Substitutions in a nanobody against a Lactobacillaceae phage protein

The target is a phage protein from Lactobacillaceae: MSDDELLLILKTNLGISSTTRDTYLKPLLKSTRDELVNQKGIPVDDVTSEMFLVDLTAFRYRNRGEGVMPRNLAYRLHNLMIHRQGEQSRAASTDGGGD

The starting nanobody, numbered sequentially along its chain: QVQLVESGGGLVQAGGSLRLSCAVSGRIDDTFSMGWFRQAPGKEREFVATILWIVDKALYADSVKGRFTISRDTAKNMVFLQMNSLKIEDTALYYCAVRGGYFFQFLESKDGYNYWGQGTQVTVSS

Predicted starting complex, target first:
């Protein structure tokens, strides 16, 4: 999804119908994406990971970037990281000259 | 007050095609996604496909990816499932489901859907 599409979903999550907070929401969405990609190694390239990005961004907006990640977000993050590690392990095995 | 009505089920030979339709009767504020789940006899209801309502993006179960296509008509509050290359394993009762309002869970989780239809039977014969 494009950043404009993700912003639309984010605003729906937050119950925001105006553009008055877009100047804040756009950079927040971008910085959250950059963290997932660059620090956690999650490429945010499918609907499942993109929905996680939106929900994490919404959480940070509501809590001003503070607070303990809710259990459902922590579980989703863990599953995204496990899925990526599993893909890396399978790729390394096939590169080793076989299945 | 809100009813989801599935249609388009039936008997079809393996390799064939079928198109399911789901119409929402009444109004659901803040429709977030609409999708399809299926339940074979003696099994739990499983995710098939869902579509995000406002951005027209779809998610599919791995078992149907490339064979099934979900689409929407926002003006009519309808969702469709085009099922191609049907297999005997696709035999199930197919449920339409709507996620209205806040998103708490994975799009593929049945627990995130708060409106359900009665289901339409799809039977695939050899």
């Amino acid at each position: 999804m494009s950043d404009d599409e993700l912003l639309l979903i984010l605003k729906t999550n937050l119950g925001i119908s105006s553009t008055t907070r877009d100047t804040y929401l756009k950079p927040l969405l971008k910085s959250t994406r950059d963290e997932l990609v660059n620090q956690k190694g999650i490429p945010v390239d499918d609907v499942t990971s993109e929905m996680f990005l939106v929900d994490l961004t919404a959480f940070r907006y509501r809590n001003r970037g503070e607070g303990v990640m809710p259990r459902n977000l922590a579980y989703r993050l863990h599953n995204l990281m496990i899925h990526r590690q599993g893909e890396q392990s399978r790729a390394a095995s096939t590169d080793g000259g076989g299945d | 007050q809100v009813q989801l009505v599935e249609s388009g089920g039936g008997l079809v030979q393996a390799g064939g095609s079928l198109r399911l339709s789901c119409a929402v009767s009444g109004r659901i504020d803040d429709t977030f996604s609409m999708g399809w789940f299926r339940q074979a006899p003696g099994k739990e209801r499983e995710f098939v496909a869902t579509i995000l309502w406002i951005v027209d993006k779809a998610l599919y179960a791995d078992s149907v990816k490339g064979r099934f296509t979900i689409s929407r008509d926002t003006a009519k509050n309808m969702v469709f499932l085009q099922m191609n290359s049907l297999k005997i394993e696709d035999t199930a009762l197919y449920y339409c489901a709507v996620r209205g309002g806040y998103f708490f869970q994975f799009l593929e989780s049945k627990d995130g859907y708060n409106y359900w239809g009665q289901g339409t039977q799809v039977t695939v014969s050899s």

All structures and binding effects here are computed estimates that experiments would have to confirm.

Step 1, Val55Ile/Tyr102Leu in the binder, gives a predicted loss against the starting design. Originally, Val55 in CDR2 rests against target Glu5 and Ile9, and Tyr102 in CDR3 against target Asn13. The variant cannot be placed reliably on the target, so its contacts offer no explanation, and the start remains the running best.

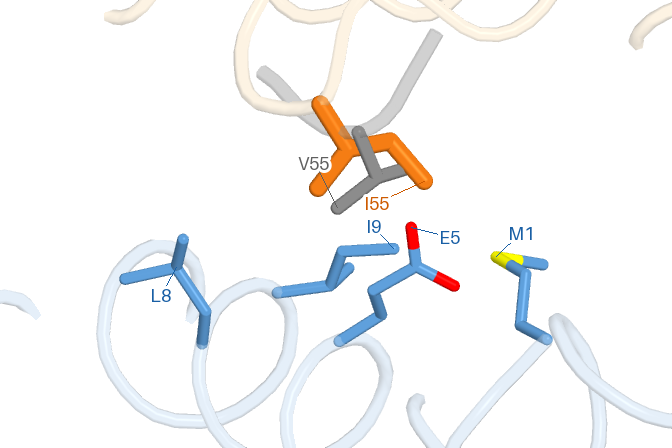
Val55Ile near target Met1, Glu5, Leu8 and Ile9, with the old side chain gray, the new one orange and target residues blue. The close-ups each come from a single predicted structure, whose polar contacts are dashed; the text counts only contacts that most of the models share.

Step 2 tries Leu52Gly/Ala58Leu/Leu59Ile, also a predicted loss. Of these CDR2 residues, Leu52 lies against target Met1 and Met51, while the other two only graze the target around Val47. The new binding mode is uncertain, but glycine plausibly takes away the hydrophobic partner of those methionines.

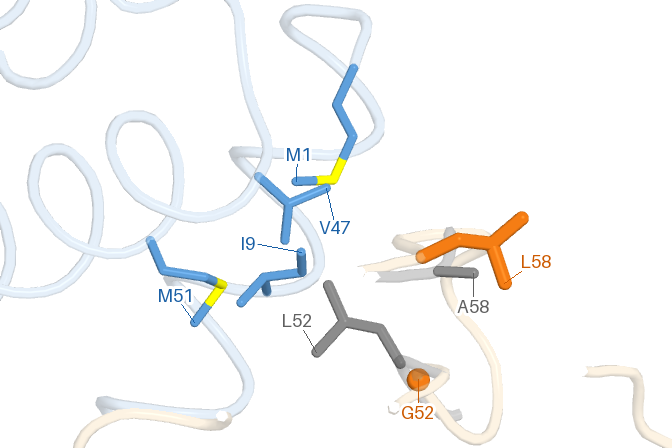
Leu52Gly and Ala58Leu, overlaid on the earlier design's pose, with target Met1, Ile9, Val47 and Met51.

Step 3, Phe32Ile/Phe106Tyr, brings a large predicted gain and becomes the running best. In CDR1, Phe32 touches target Ile9 and Met51, whereas Ile32 meets Thr12 and Asn13. In CDR3, Tyr106 keeps the ring against target Tyr75 and Arg76 and adds a hydrogen bond to Asn79, which phenylalanine's side chain cannot make. Binder Val55 also reaches target Met1, and binder Tyr102 reaches target Ala58 and Arg62, although binder Phe104 loses a backbone hydrogen bond to target Asn72. Either substitution, or both, could be responsible.

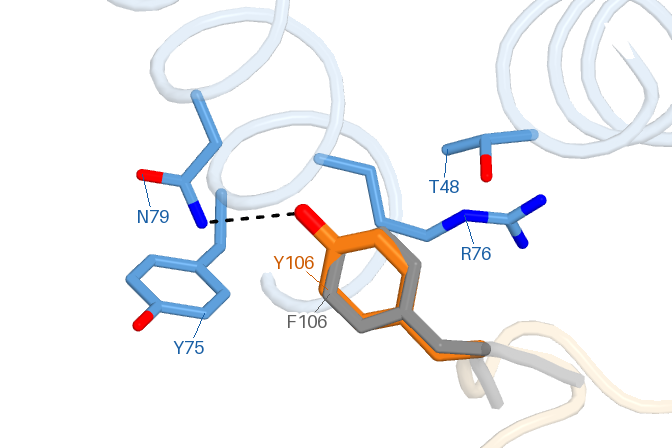
Phe106Tyr with target Thr48, Tyr75, Arg76 and Asn79.

In step 4, Ile54Val/Lys57Leu/Leu107Val produces a predicted loss. Binder position 54 keeps target Leu8 but trades Thr12 for Ile9, while positions 57 and 107 still touch target Met1 and Met51, respectively. Binder Val55 loses target Met1. The shorter valines may cover this hydrophobic surface less fully.

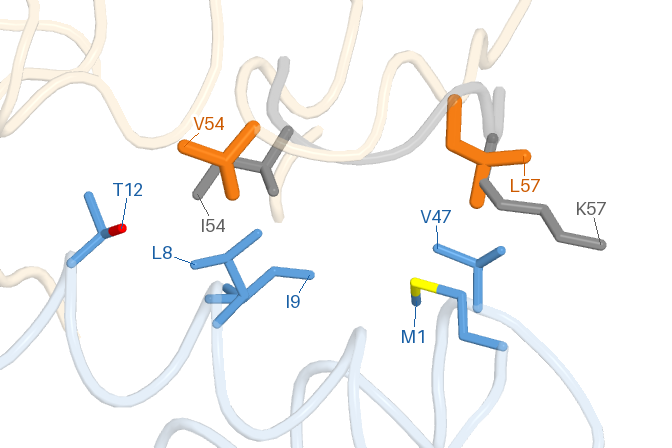
Ile54Val and Lys57Leu with target Met1, Leu8, Ile9, Thr12 and Val47.

Step 5 makes Leu52Phe/Tyr102Phe/Tyr106Phe, and the predicted loss is large. Binder Phe52 adds a contact with target Ile9, but both tyrosine hydroxyls are gone. Position 102 gives up target Ala58 and a hydrogen bond to the backbone of target Phe59, though its own backbone now bonds to target Asn13. Position 106 no longer holds the target steadily. The extra hydrophobic contact in CDR2 apparently fails to offset the changes in CDR3.

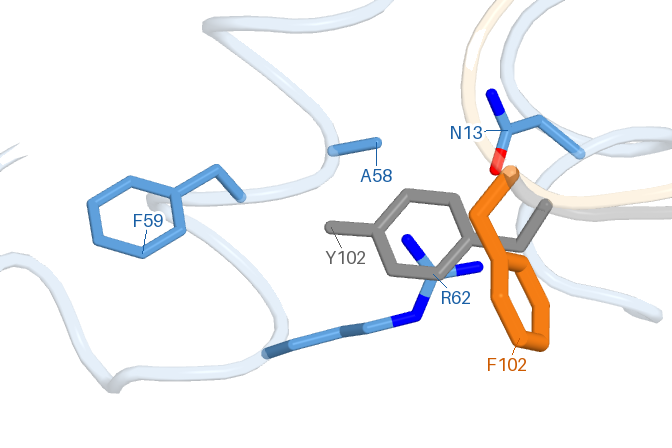
Tyr102Phe with target Asn13, Ala58, Phe59 and Arg62.

Step 6, Gly100Leu/Tyr106Gln, leaves the prediction about level and is not kept. Binder position 100 has no lasting contact either way, and Gln106 retains target Arg76 but not Tyr75 or Asn79. Binder Arg99 gains a salt bridge to target Asp55, which may compensate, although it also approaches the positive charge of target Arg76.

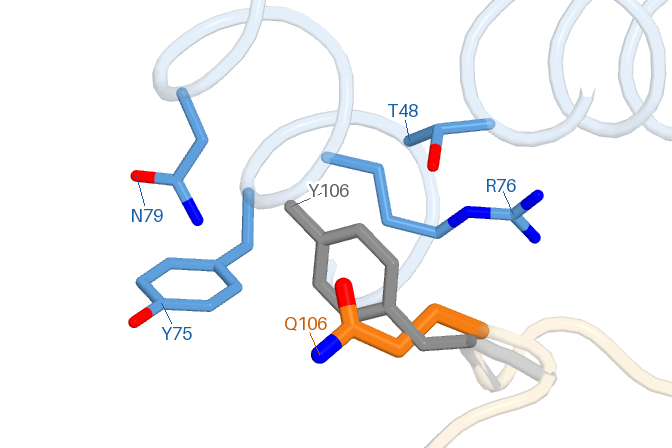
Tyr106Gln with target Thr48, Tyr75, Arg76 and Asn79.

Step 7 pairs Ile54His/Tyr106Phe, for a predicted loss. Binder His54 touches target Leu8 and Thr12 just as isoleucine does. Binder Phe106 stays against target Tyr75 and Arg76 but lacks the bond to Asn79. The cost could come from that missing bond, from placing a polar ring beside a leucine, or from both.

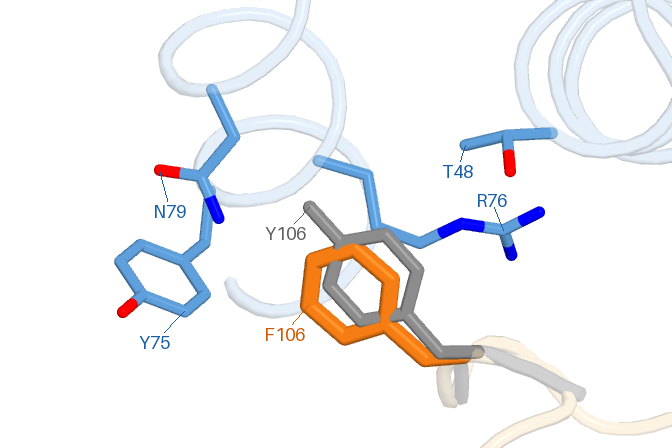
Tyr106Phe with target Thr48, Tyr75, Arg76 and Asn79.

With Gln105Asn/Tyr106Asn in step 8 comes a large predicted loss. In the running best, Gln105 only brushes target Asn72 and Arg76, while Tyr106 lies against the same helix. No reliable complex emerges for the variant, so it is only a guess that asparagine is too short to reach.

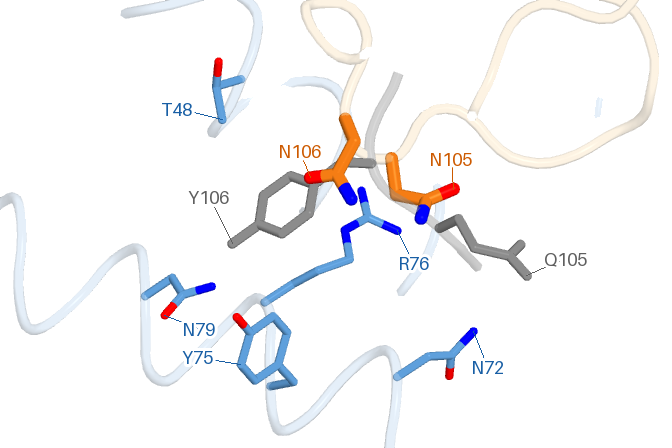
Gln105Asn and Tyr106Asn with target Asn72, Tyr75, Arg76 and Asn79.

Step 9, Tyr102Phe/Phe103Gly/Leu107Arg, likewise gives a large predicted loss. It removes the hydroxyl that can bond to target Phe59's backbone, puts flexible glycine where binder Phe103 skims target Asp55, and sets a charge where binder Leu107 meets hydrophobic target Met51. Any of these could hurt, and the variant's placement is too uncertain to say more.

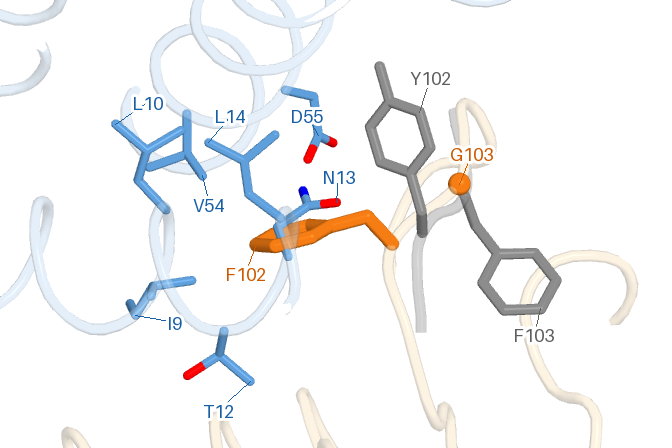
Tyr102Phe and Phe103Gly, overlaid on the earlier design's pose, with target Ile9, Asn13, Leu14 and Asp55.

Step 10 introduces Lys57Phe/Tyr106Trp, with a large predicted loss. Beforehand, binder Lys57 touches target Met1 and binder Tyr106 bonds to target Asn79. Tryptophan is bulkier and has no hydroxyl, so it may fit poorly, but there is no dependable model of this complex and Phe57 could equally be the cause.

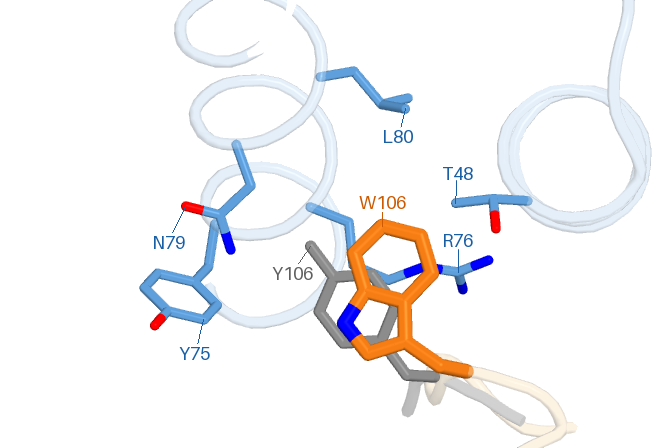
Tyr106Trp with target Thr48, Tyr75, Arg76, Asn79 and Leu80.

Step 11, Thr31Gln/Glu108Asn, comes out as a predicted loss. Binder position 31 grazes target Thr12 before and after. Position 108 loses its faint contact with target Thr48, which binder Tyr106 picks up. These small shifts at the rim do not explain the result.

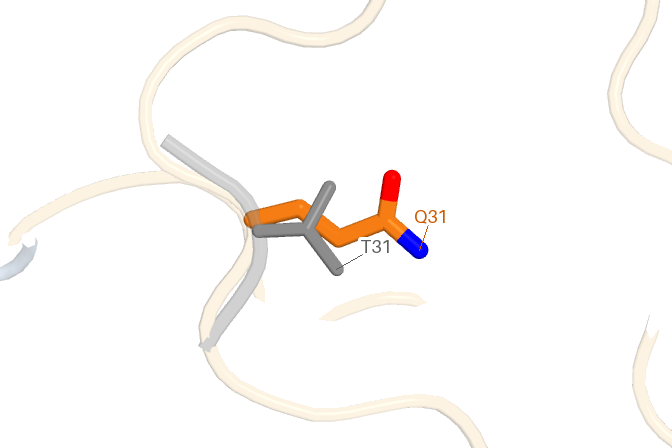
Thr31Gln, with no target residue close enough to be drawn.

For step 12, Tyr102His/Tyr106Arg, the prediction is essentially unchanged, and the running best stays. Binder His102 loses target Ala58 and Phe59, but touches Leu14 and hydrogen-bonds to Asn13 and Arg62. Binder Arg106 keeps only target Arg76. A polar ring seems to suit the site around position 102, perhaps balancing the contacts given up at 106.

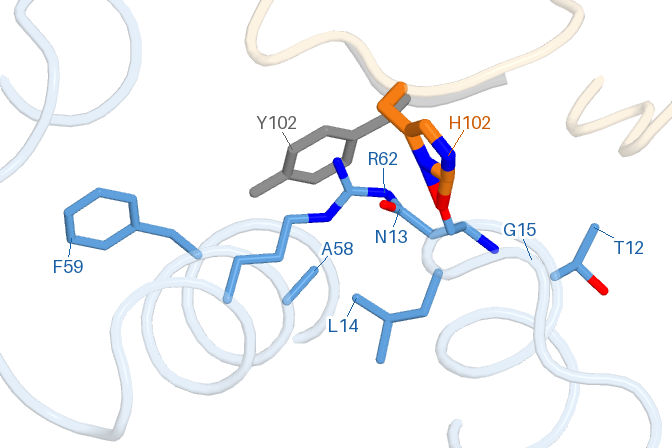
Tyr102His with target Asn13, Leu14, Ala58, Phe59 and Arg62.

Step 13 makes Ile54Leu/Asn114Asp, a predicted gain, and both substitutions are carried forward. Binder Leu54 adds target Ile9 to Leu8 and Thr12, suggesting that its different branching fits this helix face better. The backbones of binder Tyr102 and Gln105 now bond to target Asn13 and Arg76, respectively, although Tyr102's packing against Asn13 is lost and binder Arg99 nears the like charge of target Arg76. Position 114 has no steady contact before or after, but an indirect contribution remains possible.

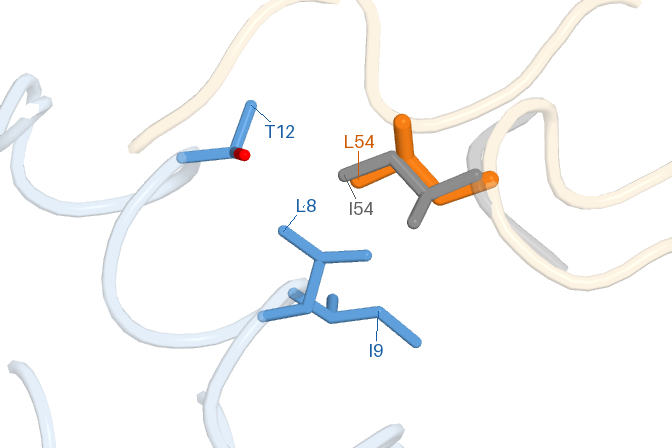
Ile54Leu with target Leu8, Ile9 and Thr12.

Step 14, Lys57Arg/Gly101Thr, yields a predicted loss against the new running best. Binder Arg57 keeps target Met1 and adds Val47 and a salt bridge to Glu50. However, binder Leu59 loses target Val47, and position 101 loses its light touch on target Asn13. A surface salt bridge often contributes little because water competes for both charges, but the contacts give no clear cause.

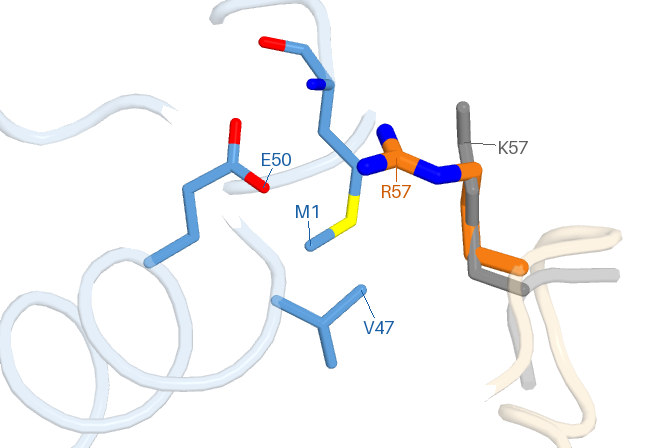
Lys57Arg with target Met1, Val47 and Glu50.

In step 15, Tyr102Ala/Gln105His/Tyr106Glu registers a predicted loss. Binder Ala102 keeps none of tyrosine's contacts with target Asn13, Leu14, Ala58 and Arg62. Binder His105 preserves the backbone bond to target Arg76, which is also the only partner left to binder Glu106. Stripping out both rings is the likely cost.

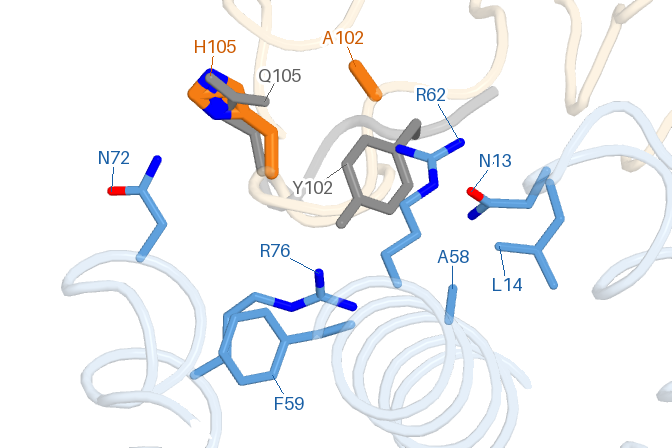
Tyr102Ala and Gln105His with target Asn13, Leu14, Ala58, Arg62, Asn72 and Arg76.

Step 16, Lys57Arg/Gly101Thr/Phe103Ile, gives a predicted gain and becomes the running best. Binder Arg57 touches target Met1 and Val47 without the salt bridge, and binder Thr101 now settles against target Asn13. Binder Ile103 only grazes target Asn13 and Asp55, and binder Gln105 loses its backbone bond. Phe103Ile is the sole difference from step 14, so in this combination it turns a loss into a gain. Given its faint contacts, it may act by letting CDR3 sit differently.

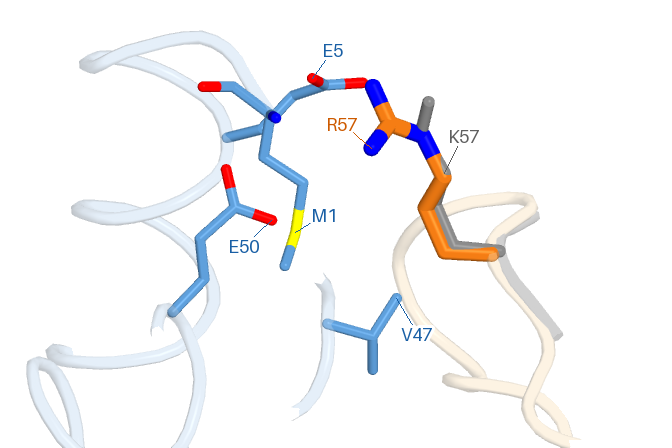
Lys57Arg with target Met1, Glu5, Val47 and Glu50.

Step 17 tries Leu52Val/Ala58Asp/Phe104Met, and a large predicted loss follows. Binder Phe104 sits among target Asp55, Phe59, Pro70 and Leu73; methionine keeps Phe59, Leu73 and the backbone bond to Arg76. Binder Val52 trades target Met1 for Ile9, position 58 still only skims target Val47, and binder Tyr102 loses target Ala58 and its bond to Asn13. A salt bridge from binder Arg99 to target Asp55 does not rescue the design. A broad ring probably fills the site at 104 better, though that substitution is not isolated.

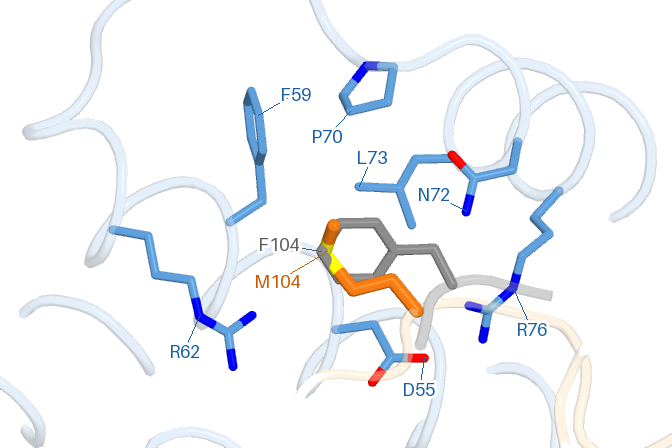
Phe104Met with target Asp55, Phe59, Pro70, Leu73 and Arg76.

The best design overall comes from step 16. It carries Phe32Ile/Ile54Leu/Lys57Arg/Gly101Thr/Phe103Ile/Phe106Tyr/Asn114Asp and shows a large predicted gain over the start, with a confidently modelled interface.

Its sequence: QVQLVESGGGLVQAGGSLRLSCAVSGRIDDTISMGWFRQAPGKEREFVATILWLVDRALYADSVKGRFTISRDTAKNMVFLQMNSLKIEDTALYYCAVRGTYIFQYLESKDGYDYWGQGTQVTVSS

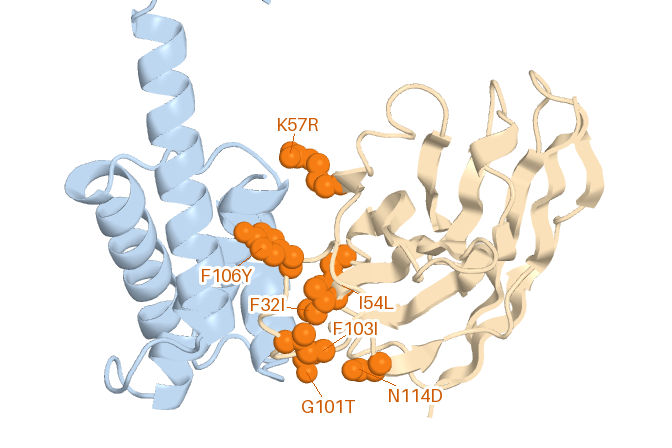
The whole final complex, with the target pale blue, the binder pale orange and side chains that differ from the start as orange spheres.

For this target, the predictions favor aliphatic side chains over its N-terminal region and Met51. Binder Leu52, Leu54, Val55 and Leu107 supply these, with Ile32 beside target Thr12 and Asn13, and Arg57 reaching target Met1 and Val47. In CDR3 they favor a ring capable of hydrogen bonding at 102, between target Asn13 and Arg62, phenylalanine at 104 against target Phe59, Pro70 and Leu73, and tyrosine at 106 along target Tyr75, Arg76 and Asn79. Glutamine and arginine at 106 only break even, each alongside another substitution. Binder Arg57 and Thr101 are favored only once Ile103 joins them.

The predictions argue against shrinking binder positions 52, 54 or 107, putting a charge at 107, using a purely hydrophobic residue at 102, removing the ring at 104, or placing phenylalanine, tryptophan, asparagine or glutamate at 106. Each of these warnings comes from combined substitutions, so the cost of any one alone remains an inference.